# Fitting a helical minibinder to a hemerythrin domain

How does a binder cover a surface that mixes small, oily and charged residues? This site, on a hemerythrin domain-containing protein from Comamonadaceae, offers a glycine, exposed nonpolar side chains and both kinds of charge. Any polar group buried against it gives up water and needs a partner in return.

The target sequence is: MGFTDKFKVQHNEILAVAKELTQQIGAKAEPATLRKLLSNLAGKLSFHLAMEDDALYPRLIDGKDAKAKEMARRFKDEMGGLGGVFTAYNAKWQLSAIKADPAGFAEESQAVFSALKKRIQRENTELYPLAETTTA

The starting design, a 70-residue minibinder, is: SELEEIRDEMLDELFDMFEEEFQKKLDEVADDPEATPEKWKKLMRFLPELRKIFREVEKELEEALEKAEQ

Folding the sequences together gives this model.
């Protein structure tokens, strides 16, 4: 199993929950159902980002390949902030807020999920291949 | 090396265990949308505890590999 396989599995799980939440928002599901899915998404993302910070980035940044170090630092800087954006989004859209403004929730969710998908695509196509080649 | 493969497999198993334990607590948070702010705080306190243990196990495995190569 490759070094980044666990992180790619997490990506698939995160995207699956985001897809389900998107579908339920479009179906105008009950706010409690939407909040449950959002909590699950936020938790999976929090664990994923923590494991990247603890297991992935140190391997690249503390390694001996100078190009891999610099690219990992730059990638982390360029992709930084998603955790903070998602934390604010998760805290804002508690159950009562979703009940009060379902249209606003739908609009902000679309933007946040677009950013999430973009980050995952860049991790899969840029960061993880770099991690795999530096371990060889 | 065979030792590096064993280390990697042990870390994979630890990763799976920690993800499963975290998901169990996450499910409890998700199942109570009315109490999410309080339960979320408790979950986010648990995450650093798991991270600390994972880092200590990783360090111990690296030290064991270094000893085996001497």

All structures, and all gains or losses in binding, are computed rather than measured. Each variant is compared with the baseline, the best design so far, and every edit is on the binder.

## Around target G43 and F47

Are D16E and F22H predicted to make the binder stickier?

Prediction: No, less sticky. Binder E16 keeps the salt bridge to target K6. H22 still lies against target G43 and F47 and adds a hydrogen bond to the G43 backbone, while binder D31 loses its salt bridge to target K36. The smaller, more polar ring may suit this patch less, but either edit could be responsible.

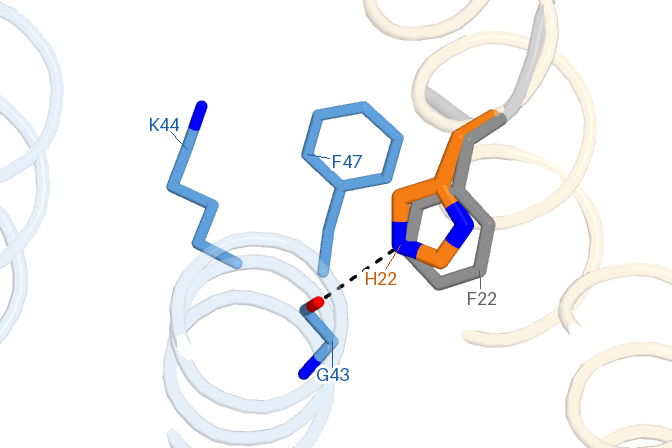
F22H beside target G43, K44 and F47, with the old side chain gray, the new one orange and target residues blue. Here and below, any dashes link polar atoms that lie close in one sampled model; the text counts only contacts that most of the models share.

A colleague expects W40L to bind more poorly than the baseline. Does the modelling agree?

Prediction: Yes, far more poorly. In the binder's second helix, W40 covers target A42 and G43, whereas leucine only grazes them and N90. Such small residues leave a shallow surface that a broad ring probably fills better.

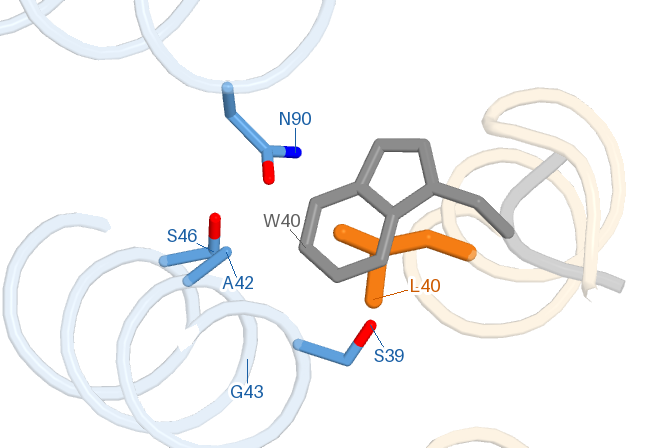
W40L with target S39, A42, G43, S46 and N90.

Is the variant with F22L and D31F expected to be a stronger binder?

Prediction: No, a much weaker one. Binder L22 keeps target F47 but loses G43. F31 rests against target R35 and K36, giving up the salt bridge to K36. The binder also shifts, and its F15 leaves target F7 and Q10. The cost cannot be divided between the edits from this variant.

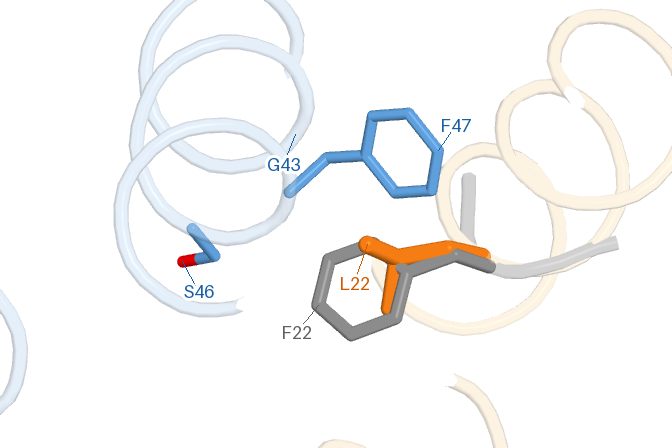
F22L with target G43, S46 and F47, the old binder laid onto the new pose.

Would L47D and R55V leave modelled binding unaffected?

Prediction: No, binding drops sharply. Binder L47 sits against target S46, F47 and A50, but aspartate finds no lasting contact. V55 still touches target D54 without arginine's salt bridge. Losing nonpolar cover and a charge pair could both contribute.

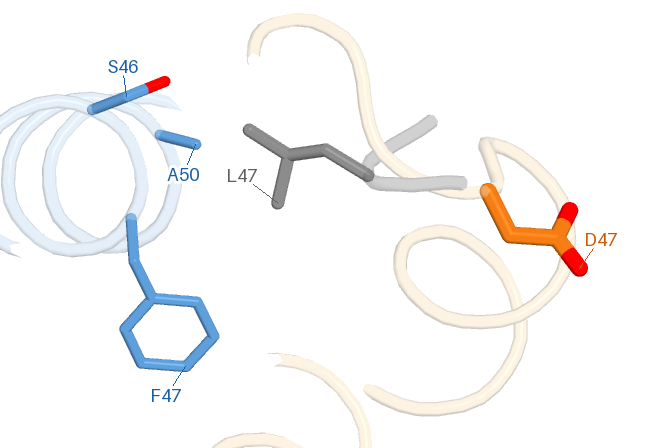
L47D with target S46, F47 and A50.

Are F22Y and D31S together a predicted improvement or a regression?

Prediction: Neither; they perform on par, and the baseline stays. Binder Y22 preserves the ring contacts with target G43 and F47 and hydrogen-bonds to the G43 backbone. S31 only brushes target K36. That exposed salt bridge may be dispensable, unless the tyrosine is compensating.

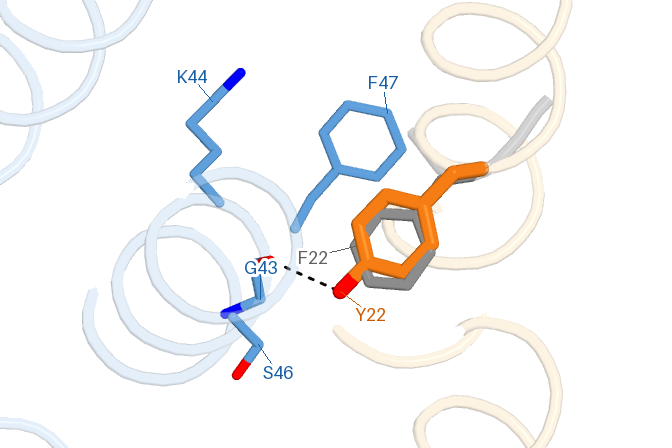
F22Y with target G43, K44, S46 and F47.

## The end of the first helix and the face of the second

Do D27K and A30L make the modelled binder stickier?

Prediction: No, far less sticky. Binder position 27 has no persistent target contact before or after. L30 extends alanine's contact with target K36 to S39 and N40 and adds a backbone hydrogen bond to K36, but binder Q23 and L26 lose hold of target N40. The bulk may disturb its neighbours, or the new lysine may be unwelcome near the target's positive charges.

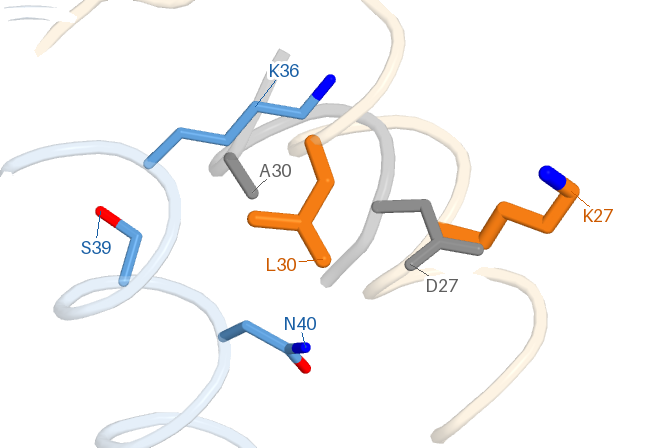
A30L and D27K with target K36, S39 and N40.

Is it true that A30S with L47Q is predicted to bind more poorly than the baseline?

Prediction: Yes, it is weaker. Binder S30 exchanges contact with target K36 for a hydrogen bond to the target's N40 backbone. Q47 retains target A50 but loses S46 and F47. A polar side chain plausibly covers that patch badly, though the serine may share the blame.

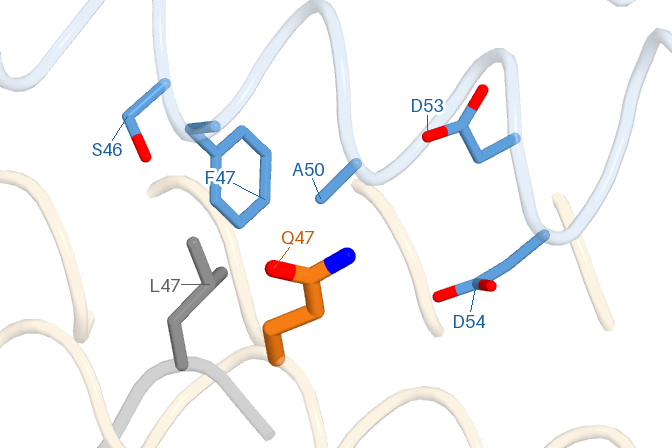
L47Q with target S46, F47, A50, D53 and D54.

Is W40R a stronger binder in the model?

Prediction: No, a weaker one. Arginine leaves target A42 and G43, hydrogen-bonds to target S39 and Q94, and lies against the like-charged target R35. The new bonds apparently do not repay the lost ring contact and the likely repulsion.

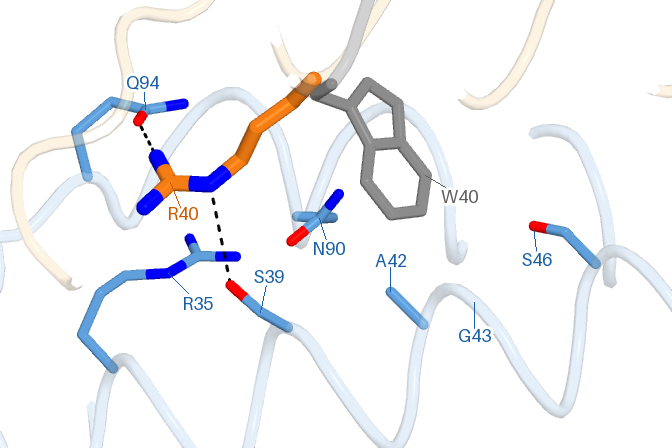
W40R with target R35, S39, A42, G43, S46, N90 and Q94.

Is F54S expected to leave binding unchanged?

Prediction: No, binding falls. Binder F54 covers target M51 and A55, while serine only just reaches target D54. Binder F15 and L47 lose contacts too, suggesting that the ring both covers a nonpolar patch and helps seat its neighbours.

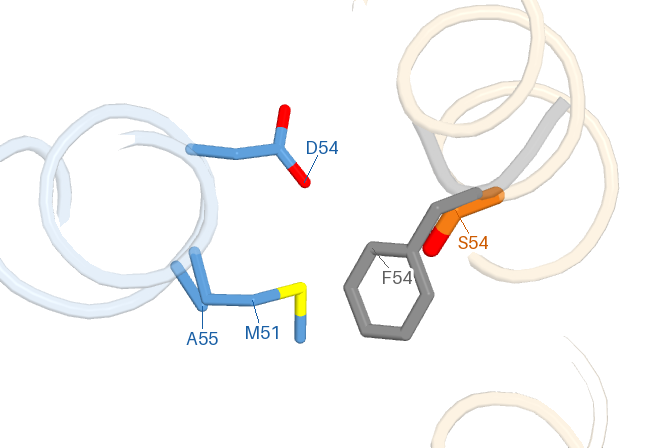
F54S with target M51, D54 and A55.

## The first helix, the loop and position 40

By prediction, is F22L alone an improvement or a regression?

Prediction: A large regression. Binder L22 again holds target F47 and loses G43, and a new salt bridge from binder E58 to target R59 does not rescue it. This isolates the edit made earlier with D31F. Glycine leaves its backbone exposed, and a flat ring seems to cover it where branched leucine cannot.

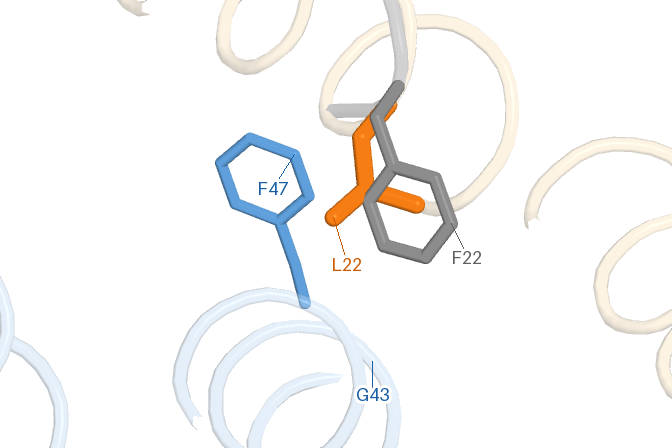
F22L with target G43 and F47.

Should Q23N and L26H make the binder stickier, according to the model?

Prediction: No, much less sticky. Binder Q23 hydrogen-bonds to target N40 and K44, and the shorter asparagine holds neither. H26 keeps leucine's contacts with target N40 and G43 and bonds to the target's S39 backbone, but binder W40 loses G43. Shorter reach and a polar ring are both plausible causes.

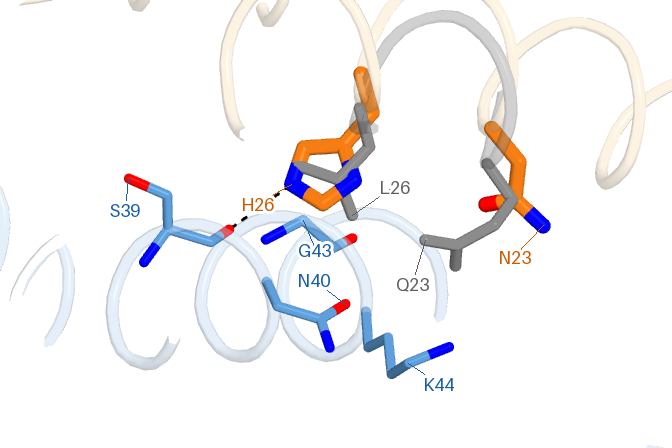
L26H and Q23N with target S39, N40, G43 and K44.

My colleague thinks E19I with P33L binds more poorly than the baseline. Is that the computed result?

Prediction: Yes, by a wide margin. Binder I19 keeps target F47 and removes a negative charge near target E13, while L33 adds target K36 to proline's contacts with A32 and R35. However, binder Q23, E34 and P37 lose target N40, L95 and Q94 respectively. The edited residues' own contacts do not explain the drop; the loop may need proline's rigidity.

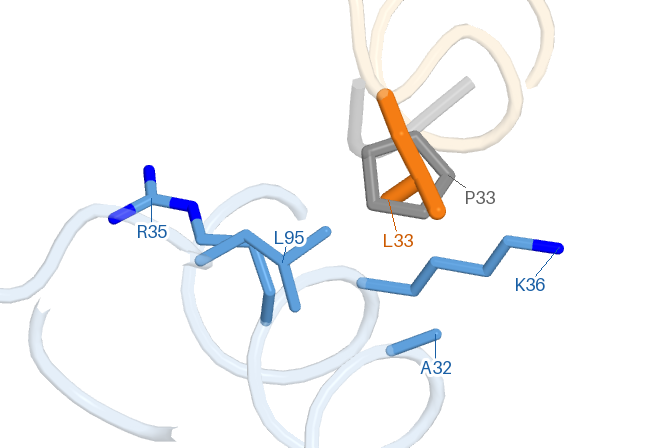
P33L with target A32, R35, K36 and L95.

Is the variant with W40F and L47I predicted to bind more strongly?

Prediction: No, about as well, so neither edit is kept. Binder F40 covers target A42 and G43 as tryptophan does. I47 holds target S46 and F47, though not A50. Both preserve the nonpolar character and most of the footprint, which probably explains the tolerance.

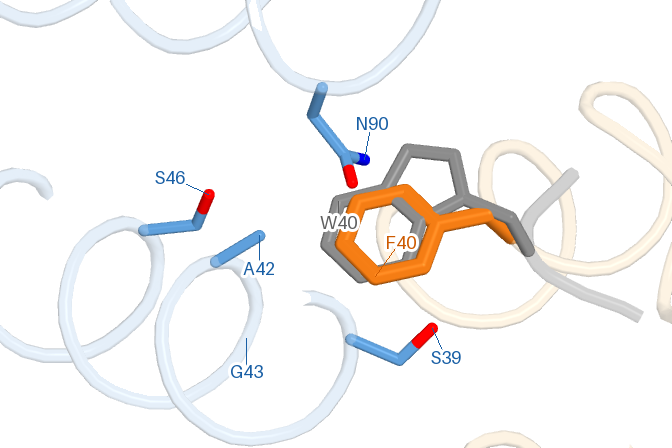
W40F with target S39, A42, G43, S46 and N90.

Would computed binding be unaffected by E34Q and W40Y?

Prediction: No, it falls steeply. Binder Q34 loses the loop's contact with target L95. Y40 leaves target A42 and G43 for T87, N90 and A91, hydrogen-bonding to N90. The pose shifts, and binder Q23 loses its bonds to target N40 and K44. The hydroxyl may draw the ring away, though E34Q is not ruled out.

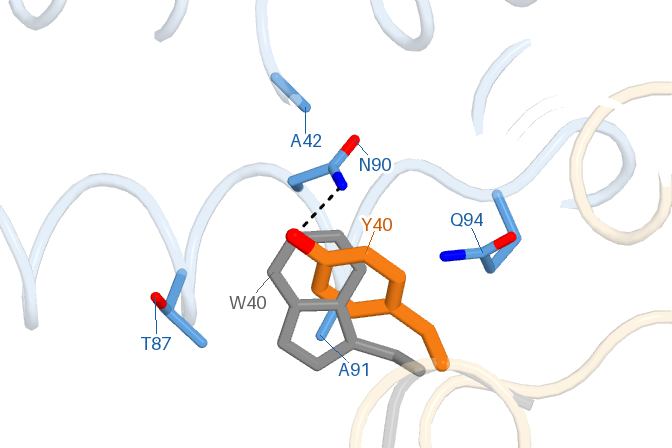
W40Y with target A42, T87, N90, A91 and Q94, the old binder laid onto the new pose.

## Near the target's N-terminus and D54

Does the model make F15Q an improvement or a regression?

Prediction: An improvement, and it becomes the baseline. Binder F15 touches target K6, F7, Q10, F47 and M51. Glutamine keeps K6, F47 and M51 and hydrogen-bonds to Q10, while binder D8 gains a salt bridge to target R59. This partly polar spot seems to suit a side chain that can both pack and bond.

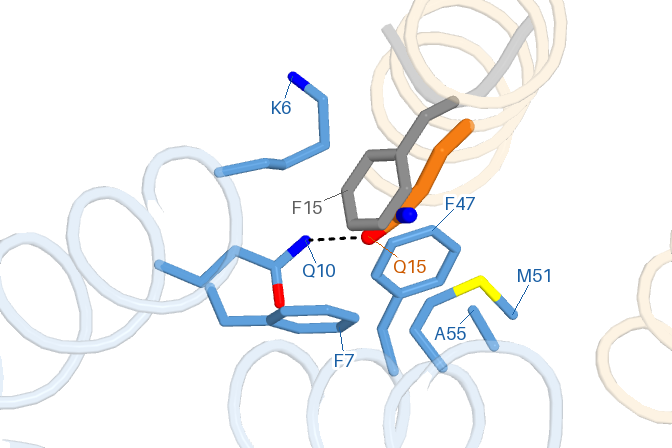
F15Q with target K6, F7, Q10, F47, M51 and A55.

Are D12S and E58R expected to make this new baseline stickier?

Prediction: Yes, stickier, and both are carried forward with F15Q. Binder S12 touches target K6 as aspartate does. E58 hardly meets target D54 and A55, whereas R58 hydrogen-bonds to the D54 backbone. Binder D8 and L11 gain target F3, and L11 also gains A55, although binder Q15 and L47 lose target F47. Replacing a negative charge with a positive one near D54 plausibly helps, but neither edit is tested alone.

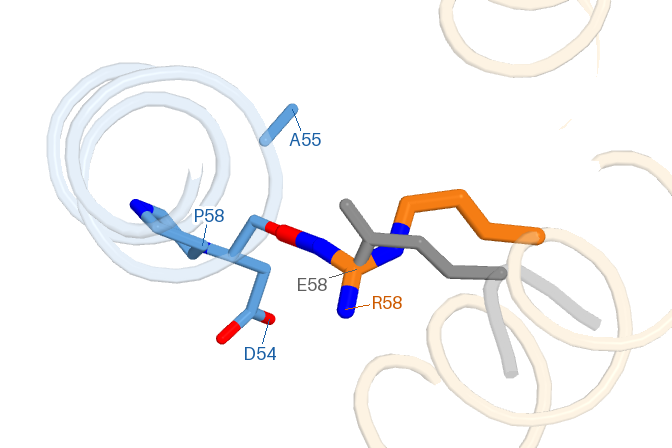
E58R with target D54, A55 and P58.

A colleague suspects that L11M with D31N binds more poorly than the baseline. Does the calculation concur?

Prediction: No, binding is comparable, and the baseline stands. Binder M11 gives up leucine's contacts with target F3 and A55, and N31 replaces the salt bridge to target K36 with a hydrogen bond. Neither original interaction looks essential.

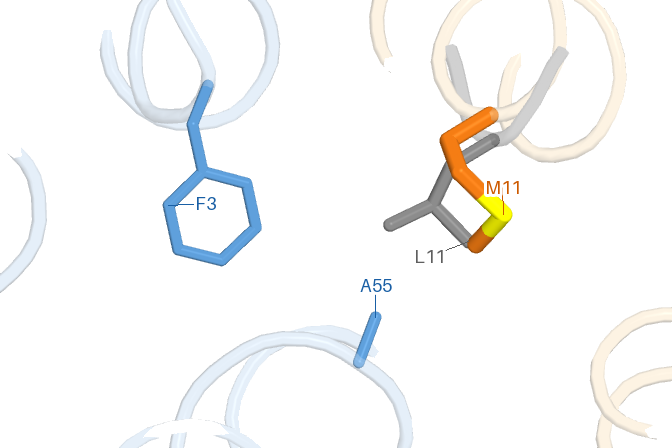
L11M with target F3 and A55.

Is L11R modelled as a stronger binder?

Prediction: No, a weaker one. Arginine stays against target F3 and bonds to its backbone, but loses A55. Binder S12 loses target K6, and binder Q15 loses target F7 and its bond to Q10. Since methionine is tolerated without leucine's contacts, the cost more likely comes from the charge or from unsettling these neighbours.

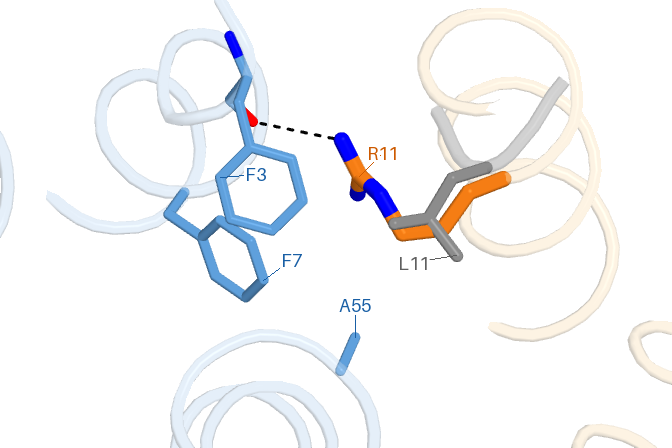
L11R with target F3, F7 and A55.

## The residues facing target G43 and M51

Are F22E and F54L predicted to leave binding as it is?

Prediction: No, the variant fares far worse. In the baseline, binder F22 covers target G43 and F47, and binder F54 covers target M51, D54 and A55. The variant has no reliable placement, so its contacts cannot be read. Losing both rings, with a charge replacing one, is a likely cause and fits the earlier single edits.

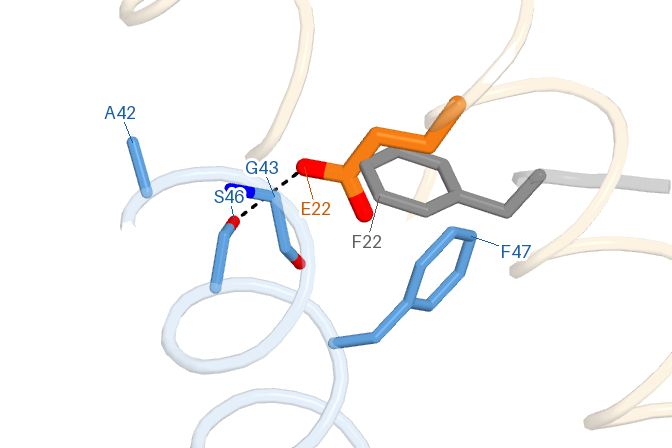
F22E with target A42, G43, S46 and F47.

## What this target wants

The best design carries D12S, F15Q and E58R. It is predicted to bind far better than the start, with a confidently modelled interface.

Its sequence is: SELEEIRDEMLSELQDMFEEEFQKKLDEVADDPEATPEKWKKLMRFLPELRKIFREVRKELEEALEKAEQ

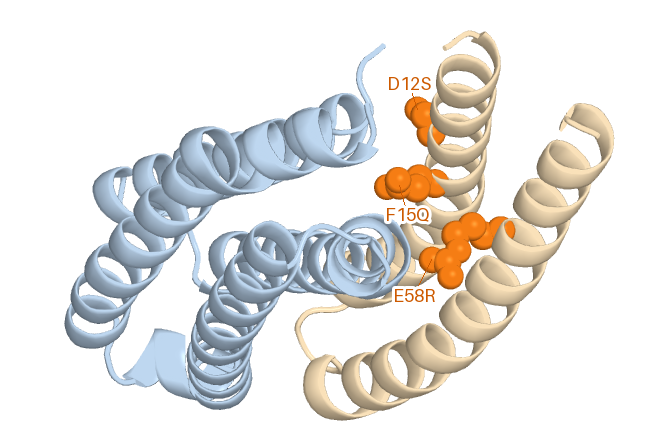
The final complex, with the target pale blue, the binder pale orange and side chains that differ from the start as orange spheres.

The predictions favor flat rings at binder positions 22 and 40, over target G43 and its neighbours F47 and A42. Phenylalanine or tyrosine serves at 22, and tryptophan or phenylalanine at 40, with the alternatives seen only in paired edits. They also favor phenylalanine at binder 54, over target M51 and A55, and leucine or isoleucine at binder 47.

Around that core, they favor glutamine at binder 15 to pair with target Q10, and serine at binder 12 together with arginine at 58, which meets target D54. Paired edits suggest keeping binder Q23, which reaches target N40 and K44, along with L26, a small A30 and the loop's P33. Binder position 31 appears to accept small polar residues.

The predictions disfavor leucine at binder 22 or 40, arginine at 11 or 40 and serine at 54. Less certainly, they disfavor tyrosine at 40, histidine or glutamate at 22, and polar residues at 47. Above all, they argue against trading a well-seated ring over target G43 for a new hydrogen bond.